# Nanobody variants against UDP-4-amino-4,6-dideoxy-N-acetyl-beta-L-altrosamine N-acetyltransferase

Target N-acetyltransferase: MVRRWRNHPEVRRWMYTDHEISVEEHKEFVENLKRDKRNFYYLVCSEGKLIGVIYLNKVDLHNRNAYFGIYANPEEKIHGAGLILERSAISLAFEVAGLHTLKLEVIEDNERATNFYKRMGFVEEGRLREFVFKDGRWKDVIVMGMINPASERAL

Starting nanobody (numbered sequentially, not by an antibody scheme): QVQLVETGGGLVQPGGSLRLSCTASGFTFAIHFMNWVRQAPGKGLEWLSGIFGNGNTSYYADSVKGRFTISRDNAKNTLYLQMNSLQPDDTAVYFCAKEKLTVTPGGIIREPFGYWGQGTQVTVSS

This is the structural model for those sequences.
Amino acid sequence: MVRRWRNHPEVRRWMYTDHEISVEEHKEFVENLKRDKRNFYYLVCSEGKLIGVIYLNKVDLHNRNAYFGIYANPEEKIHGAGLILERSAISLAFEVAGLHTLKLEVIEDNERATNFYKRMGFVEEGRLREFVFKDGRWKDVIVMGMINPASERAL
Amino acid sequence: QVQLVETGGGLVQPGGSLRLSCTASGFTFAIHFMNWVRQAPGKGLEWLSGIFGNGNTSYYADSVKGRFTISRDNAKNTLYLQMNSLQPDDTAVYFCAKEKLTVTPGGIIREPFGYWGQGTQVTVSS
Repeated sequence: MVRRWRNHPEVRRWMYTDHEISVEEHKEFVENLKRDKRNFYYLVCSEGKLIGVIYLNKVDLHNRNAYFGIYANPEEKIHGAGLILERSAISLAFEVAGLHTLKLEVIEDNERATNFYKRMGFVEEGRLREFVFKDGRWKDVIVMGMINPASERAL
Repeated sequence: QVQLVETGGGLVQPGGSLRLSCTASGFTFAIHFMNWVRQAPGKGLEWLSGIFGNGNTSYYADSVKGRFTISRDNAKNTLYLQMNSLQPDDTAVYFCAKEKLTVTPGGIIREPFGYWGQGTQVTVSS
């Protein structure tokens, strides 16, 4: 299911890879996440429907930060799926995992995602110049971040 | 443990105004999208309004747009609903609500209004 979703045209358009992901590539991806112990993956279900996926990547429990990503279920369009997934990811990161900082990366021409995250409270913090090759050209990657408002400076 | 306590209800004449408050505890209020819902006598729950954790964006049901204003004070862990131009069909018990997330081995189960308080009665009558 997740491999099929990652290979869906609407999802692949915004992924870093330009090819369909084989069963073996997907299995290796999942196994590397488990071995790293810094990566977490969650299916999100609401009212009996599969909404999409949340990841936390490169989780650093000492410095209390991580990257995250979401994508909606491409096979069943659910109203507000992006909002549900984003709110769930923030709650998971800040309240369950106790993180101080969340980061995300967006390819420069994905304006829908960039504008969506700005509305949610993410701030543009940097740009990785010509970081990915996609659609016949080198593209920048925008780095955005959010600080946990409840994260106290005391340990 | 999540607690939501609504106050500010009462009896008001048609055309009047009330301000409802919801005091929150047991969770990080400032990151959560918060909702106002109501239940009129003999009816189901009606969603009225919602607001993002940072307070920047609010949404309203058509039935209350222009009359009700949602706001929040994250320093006080308090959600507000300013209700103007009240009419008899606004009579209901009003609740603040938040989503509930349950982490399981199979993933996250979301309940859109998994937490809500005891409610506060609003009665609009001459």

All structures and binding outcomes described here are computational predictions, not measurements.

## CDR1 and the CDR3 strand

The first design carries I31Y+G106F. In the starting nanobody, I31 of CDR1 nestles among target I90, F94, E95 and P149, while G106 of CDR3 grazes target L43. Predicted affinity decreases sharply, and the start remains the current lead. The variant has no reliable modelled pose. Tyrosine may be too bulky for the largely nonpolar site around position 31, although either mutation could be responsible.

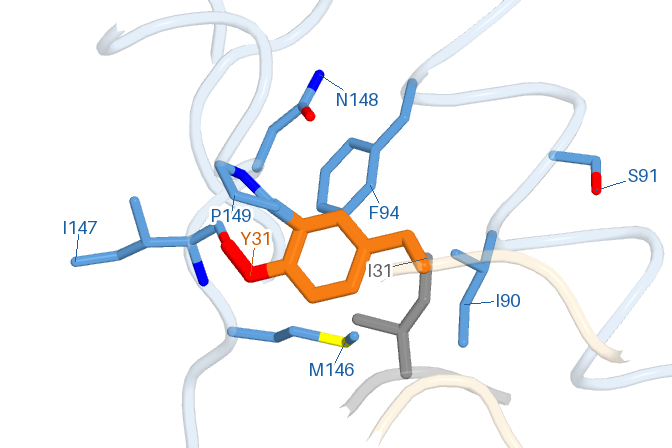
I31Y near target I90, F94 and P149, with the old side chain in gray, the new one in orange and target residues in blue. In every panel, a dashed line is a polar contact in that particular model; the text counts only contacts that most of the models share.

I109L alters a CDR3 residue that makes only marginal contact with target C45. Predicted affinity is essentially unchanged, and the mutation is not kept. Leucine is just as peripheral, which suggests that the target hardly senses the branching of this side chain.

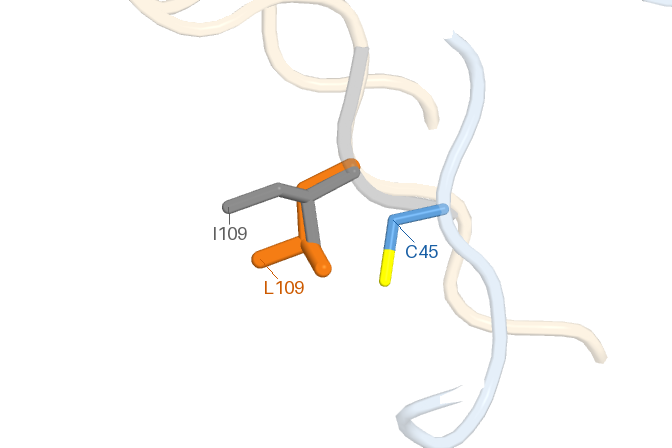
I109L beside target C45.

I108W changes the neighboring residue, which rests against target Y42 and V44 and pairs its backbone with that of target L43 and C45. The result is a large decrease in predicted affinity. No dependable complex emerges. Backbone pairing holds this position close to the target strand, so an indole ring probably cannot fit without pulling the hydrogen bonds apart.

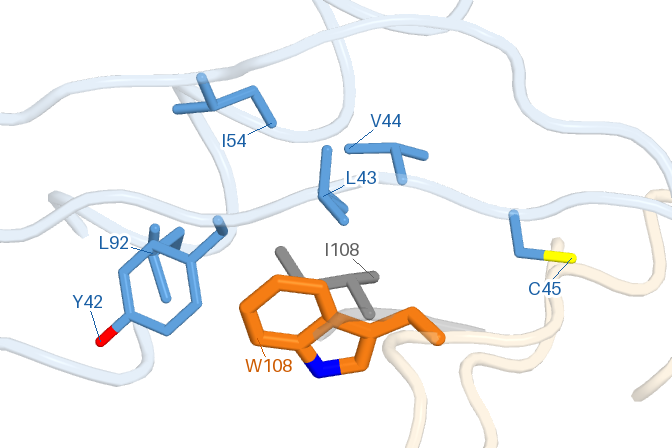
I108W overlaid on the starting pose, with target Y42, L43, V44, C45 and L92.

## The helical face and the adjoining strand

In F52S+R110V, CDR2 gives up a phenylalanine that lies against target L83 and M120. CDR3 loses an arginine that hydrogen-bonds to target S46 and the C45 backbone, touches I84 and sits near the positively charged target R87. Predicted affinity increases, and this design becomes the current lead.

S52 still touches target M120, and V110 bonds through its backbone to target C45 and S46. Binder F33 and Y59 now reach target L83, and binder T57 reaches M120, while binder T28 loses its packing against target E95. Relief of charge repulsion near R87 is a plausible cause, though a smaller residue at 52 may also let its neighbors settle closer.

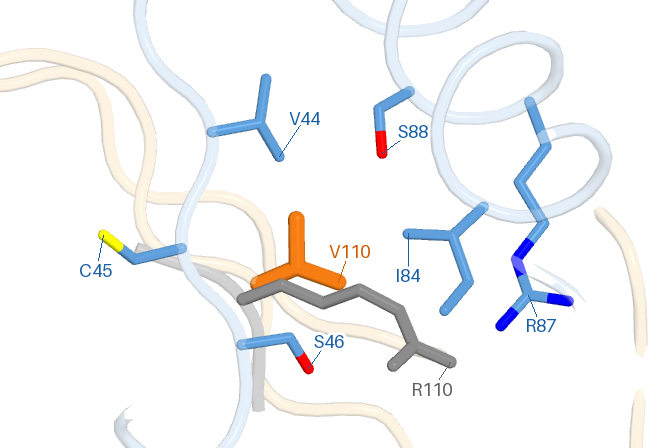
R110V with target C45, S46, I84 and R87.

I31V+F33A trims two CDR1 side chains: I31 in its site by target I90 and F94, and F33, which covers target L83 and R87. Predicted affinity falls steeply relative to the current lead. The nanobody can no longer be placed with confidence, perhaps because too much nonpolar surface is removed from adjacent patches at once.

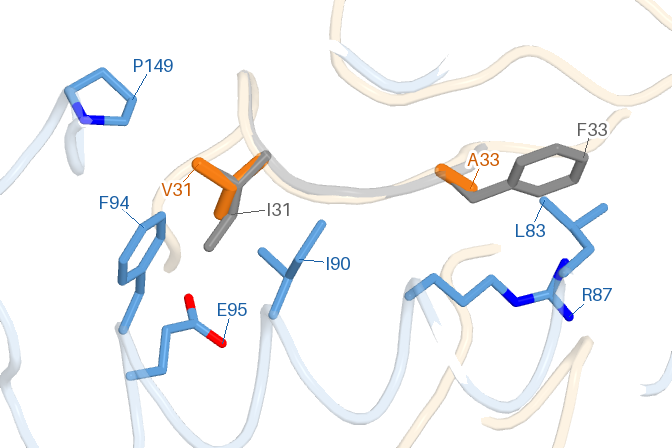
I31V+F33A overlaid on the lead's pose, with target L83, R87, I90 and F94.

H32S+S52I replaces a CDR1 histidine that hydrogen-bonds to target E95 and the CDR2 serine touching target M120. The pair increases predicted affinity, and both mutations are carried forward. S32 only brushes E95, and I52 keeps the M120 contact. Binder T28 and A30 gain packing against target E95 and P149, respectively, while binder T57 leaves M120. Isoleucine is likely a better partner for methionine, and the small serine may let CDR1 reseat, but their contributions cannot be separated.

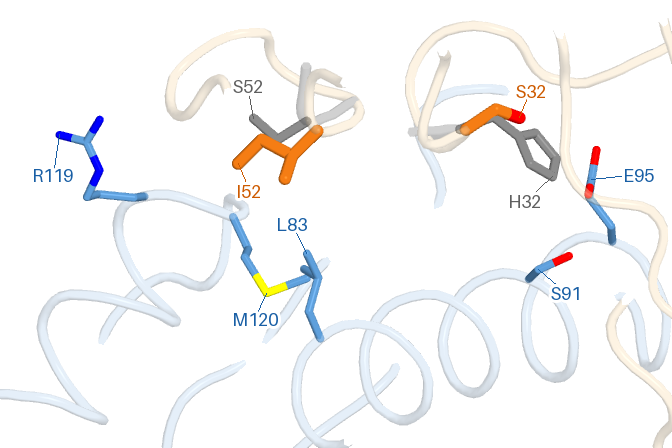
H32S+S52I with target L83, E95, R119 and M120.

I31L+F33R changes the branching of the residue beside target I90 and F94, and puts a charge in place of the ring lying on target L83 and R87. Predicted affinity decreases greatly. No trustworthy pose is available to show why. Arginine would be expected to repel R87, and leucine may fit the isoleucine site poorly despite having the same volume.

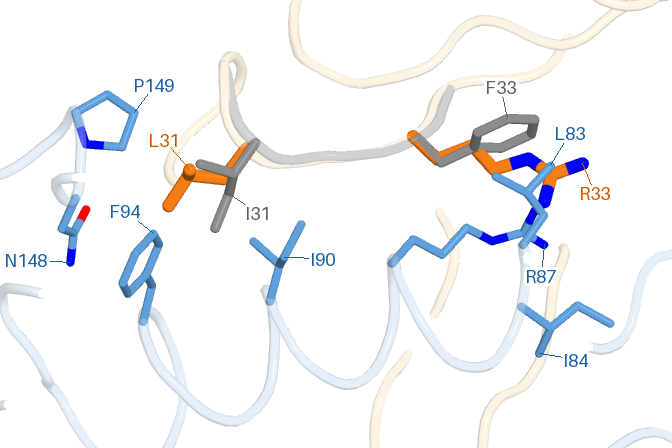
I31L+F33R overlaid on the lead's pose, with target L83, R87, I90, F94 and P149.

E99A+V110I affects two CDR3 residues. E99 forms a salt bridge with target R87, and V110 bonds through its backbone to target C45 and S46. A large drop in predicted affinity follows, and the binding mode becomes uncertain. Loss of the salt bridge is the simplest explanation, since alanine cannot balance the arginine's charge, but crowding by I110 is not excluded.

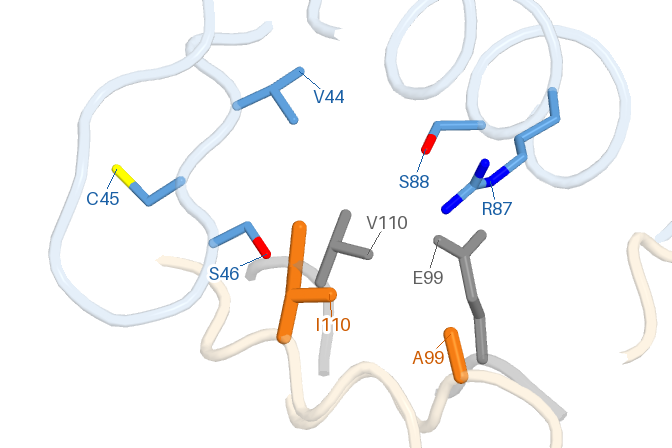
E99A+V110I overlaid on the lead's pose, with target C45, S46, R87 and S88.

I31T+G106R introduces polar residues where I31 meets target I90, F94, E95 and P149 and where G106 skims target L43. Predicted affinity is much lower than for the current lead. T31 retains only F94 and P149, and R106 stays at the margin of L43. Binder S32 gains a hydrogen bond to target E95, but binder T28 loses its hold on that residue and binder A30 parts from P149. These losses cluster in CDR1, suggesting that the smaller, more polar threonine anchors the loop poorly.

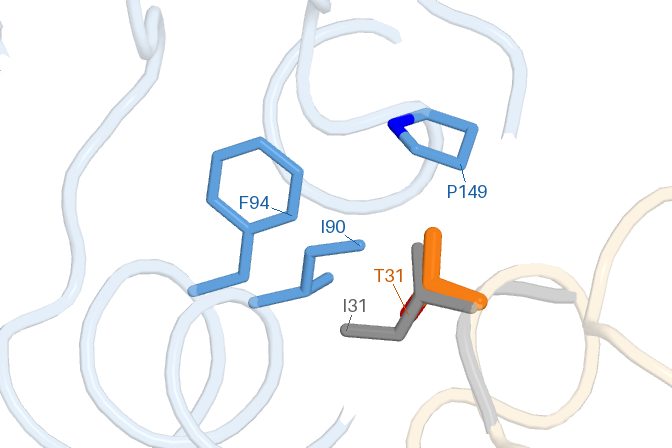
I31T with target I90, F94 and P149, the earlier binder overlaid on the variant's pose.

Y59F+L101A removes the hydroxyl from a CDR2 tyrosine touching target L83 and shortens a CDR3 leucine resting on target S88. Together they decrease predicted affinity sharply, leaving no well-defined complex. L101A removes much more material and may leave a gap over the helix, although this design does not isolate it.

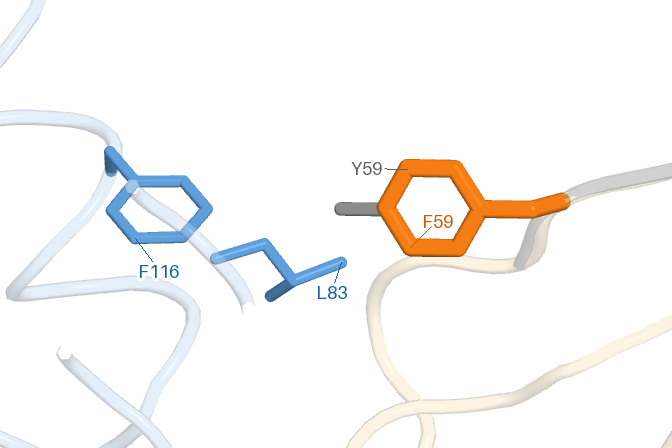
Y59F overlaid on the lead's pose, with target L83 and F116.

## CDR3 along target Y42 to S46

G106N+V110T adds polar side chains at the glycine that grazes target L43 and the valine whose backbone bonds to target C45 and S46. Predicted affinity holds steady, and the current lead is retained. N106 remains peripheral, while T110 keeps the C45 backbone pairing and hydrogen-bonds to S46. Glycine therefore seems dispensable at 106, which points toward position 31 in the earlier designs that changed both.

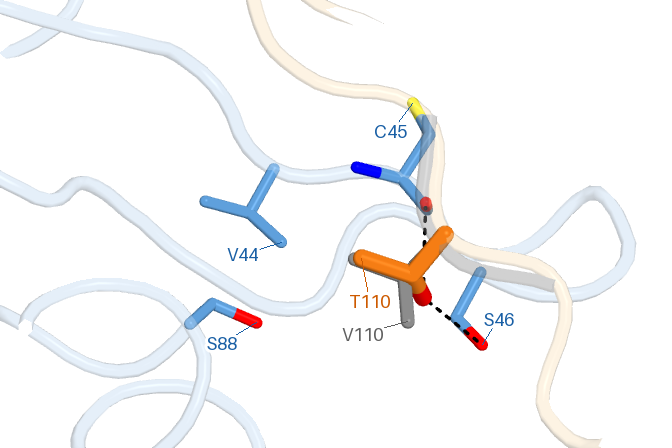
V110T with target V44, C45, S46 and S88.

G107L places a side chain on the next glycine, which also has only glancing contact with target L43. Predicted affinity increases, making this the current lead. L107 lies against L43, the backbone of binder G106 now hydrogen-bonds to that of L43, and binder V103 reaches target Y42 and L92. The gain may come from the added packing or from stiffening the loop in a shape that pairs with the target strand.

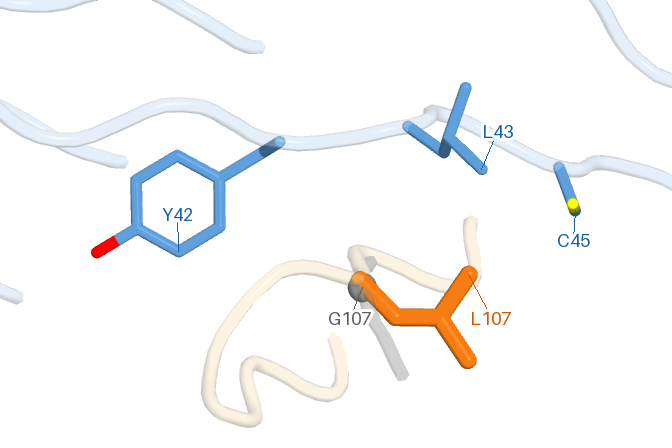
G107L with target Y42, L43 and C45.

T57F+L107I enlarges a CDR2 threonine at the fringe of target R119 and swaps the leucine on target L43 for its isomer. There is no appreciable change in predicted affinity, and neither mutation is kept. F57 leans on R119, whereas I107 only brushes target Y42 and L43. A gain and a loss may cancel, or neither contact may matter much.

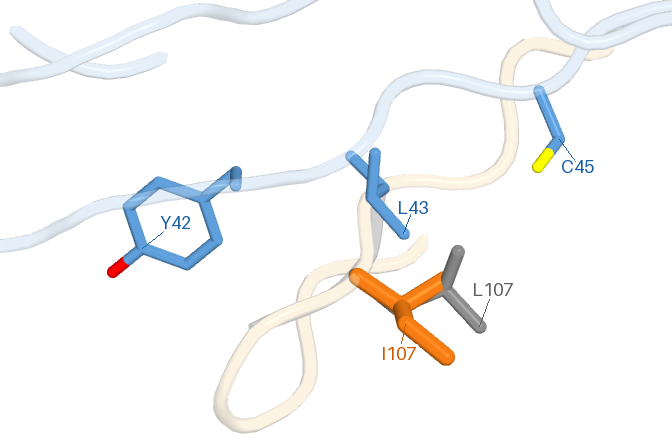
L107I with target Y42, L43 and C45.

F33L+L107Y exchanges the ring on target L83 and R87 for an aliphatic chain, and does the reverse beside target L43. Predicted affinity decreases substantially. Both new residues keep their predecessors' partners, but a salt bridge between binder K98 and target E95 is lost. The local contacts do not explain the drop; either change in shape might shift the binder enough to break that bridge.

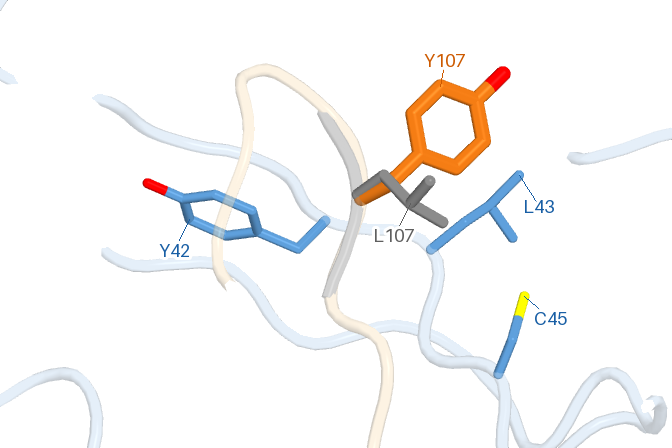
L107Y with target Y42, L43 and C45.

## Contacts around target E95, L83 and L43

T28D+Y59F alters a CDR1 threonine that touches target E95 and A150 and bonds to E95 through its backbone, along with the tyrosine on target L83. Predicted affinity stays about level, and the current lead stands.

D28 sits loosely near the like-charged E95, while F59 preserves the L83 contact. Binder A30 leaves target P149, binder T57 takes over from N54 in bonding to the target R119 backbone, and binder E99 gains a hydrogen bond to target S88. These shifts may offset one another. The tolerance of Y59F here also makes L101A the likelier cause of the earlier decrease.

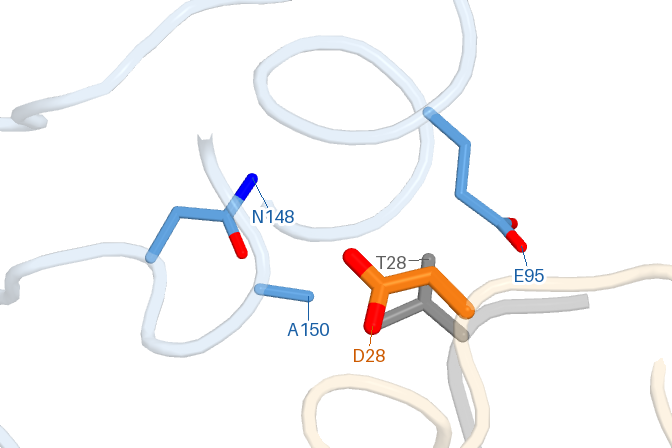
T28D with target E95, N148 and A150.

L107R+I109T makes two CDR3 positions polar: the leucine lying on target L43 and the isoleucine at the edge of target C45. Predicted affinity is comparable to that of the current lead, which is kept. R107 only skims target Y42, L43 and C45, and T109 remains marginal. Neither position appears to need a hydrophobic residue.

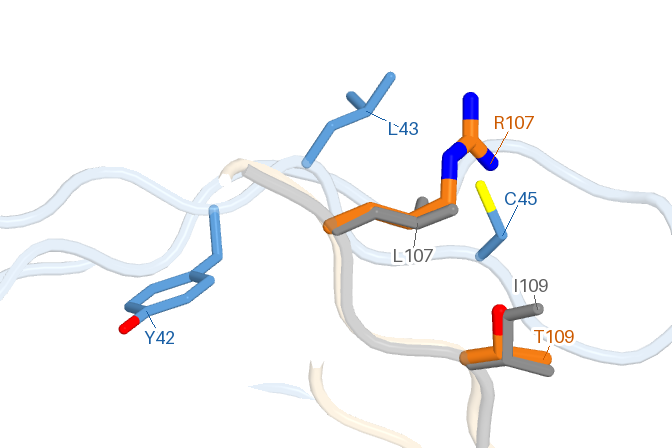
L107R+I109T with target Y42, L43 and C45.

F33A, on its own, removes the ring spanning target L83 and R87. Predicted affinity decreases. A33 loses L83 and scarcely reaches R87, so the ring probably supplies useful packing. The decrease is milder than with I31V+F33A, suggesting that I31V carries a cost of its own, although the two designs derive from different leads.

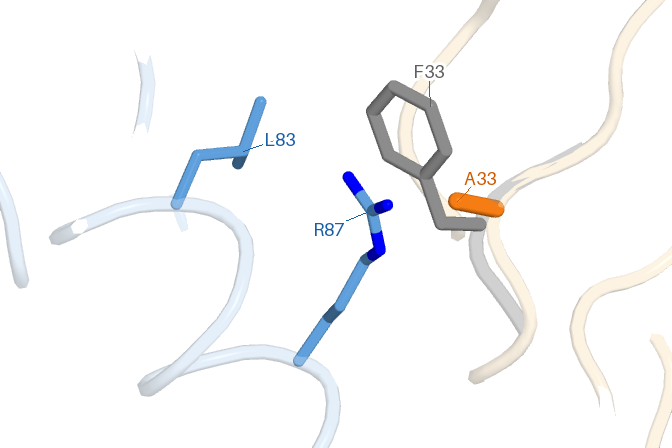
F33A with target L83 and R87.

L107R alone replaces the leucine resting on target L43. It leaves predicted affinity about the same and is not adopted. R107 makes only light contact with target Y42, L43 and C45. Since close packing on L43 can be given up, the benefit of G107L may owe more to replacing a flexible glycine than to leucine itself.

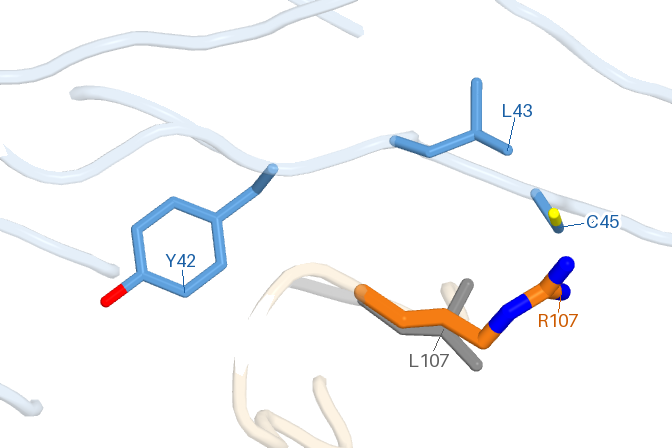
L107R with target Y42, L43 and C45.

## The interface as a whole

The best design of the series is H32S+F52I+G107L+R110V relative to the start, with a confidently modelled interface and a large increase in predicted affinity.

Its sequence: QVQLVETGGGLVQPGGSLRLSCTASGFTFAISFMNWVRQAPGKGLEWLSGIIGNGNTSYYADSVKGRFTISRDNAKNTLYLQMNSLQPDDTAVYFCAKEKLTVTPGLIIVEPFGYWGQGTQVTVSS

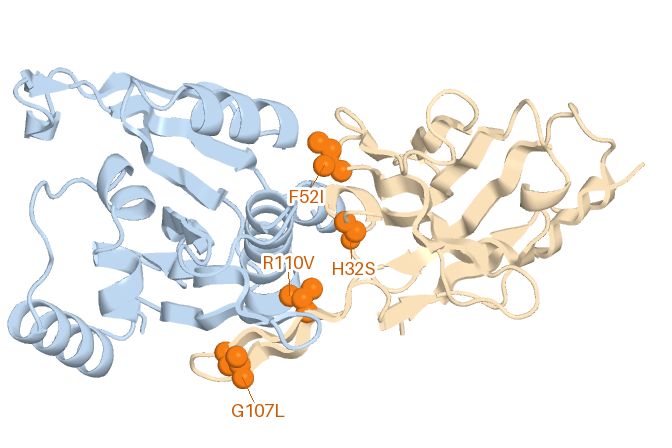
The final complex, with the target in pale blue, the binder in pale orange and side chains that differ from the start as orange spheres.

On the target's helices, the predictions favor closely fitted nonpolar side chains. These are isoleucine at binder position 31 against target I90, F94 and P149, phenylalanine at 33 across target L83 and R87, and probably leucine at 101 over target S88. Isoleucine at 52 suits target M120, and either tyrosine or phenylalanine at 59 can cover L83. The favored design also has complementary charges, with binder E99 facing target R87 and binder K98 facing target E95.

Along the target strand, the predictions favor backbone pairing through binder positions 106, 108 and 110. This goes with isoleucine at 108, a small uncharged residue such as valine or threonine at 110, and leucine, isoleucine or arginine in place of glycine at 107. Binder positions 28, 57, 106 and 109 appear to allow some variation.

The predictions argue most directly against tryptophan at 108 and alanine at 33. With less certainty, because the mutations come in pairs, they also disfavor replacing binder I31, truncating binder E99 or L101, combining F33L with L107Y, and placing positive charge near target R87.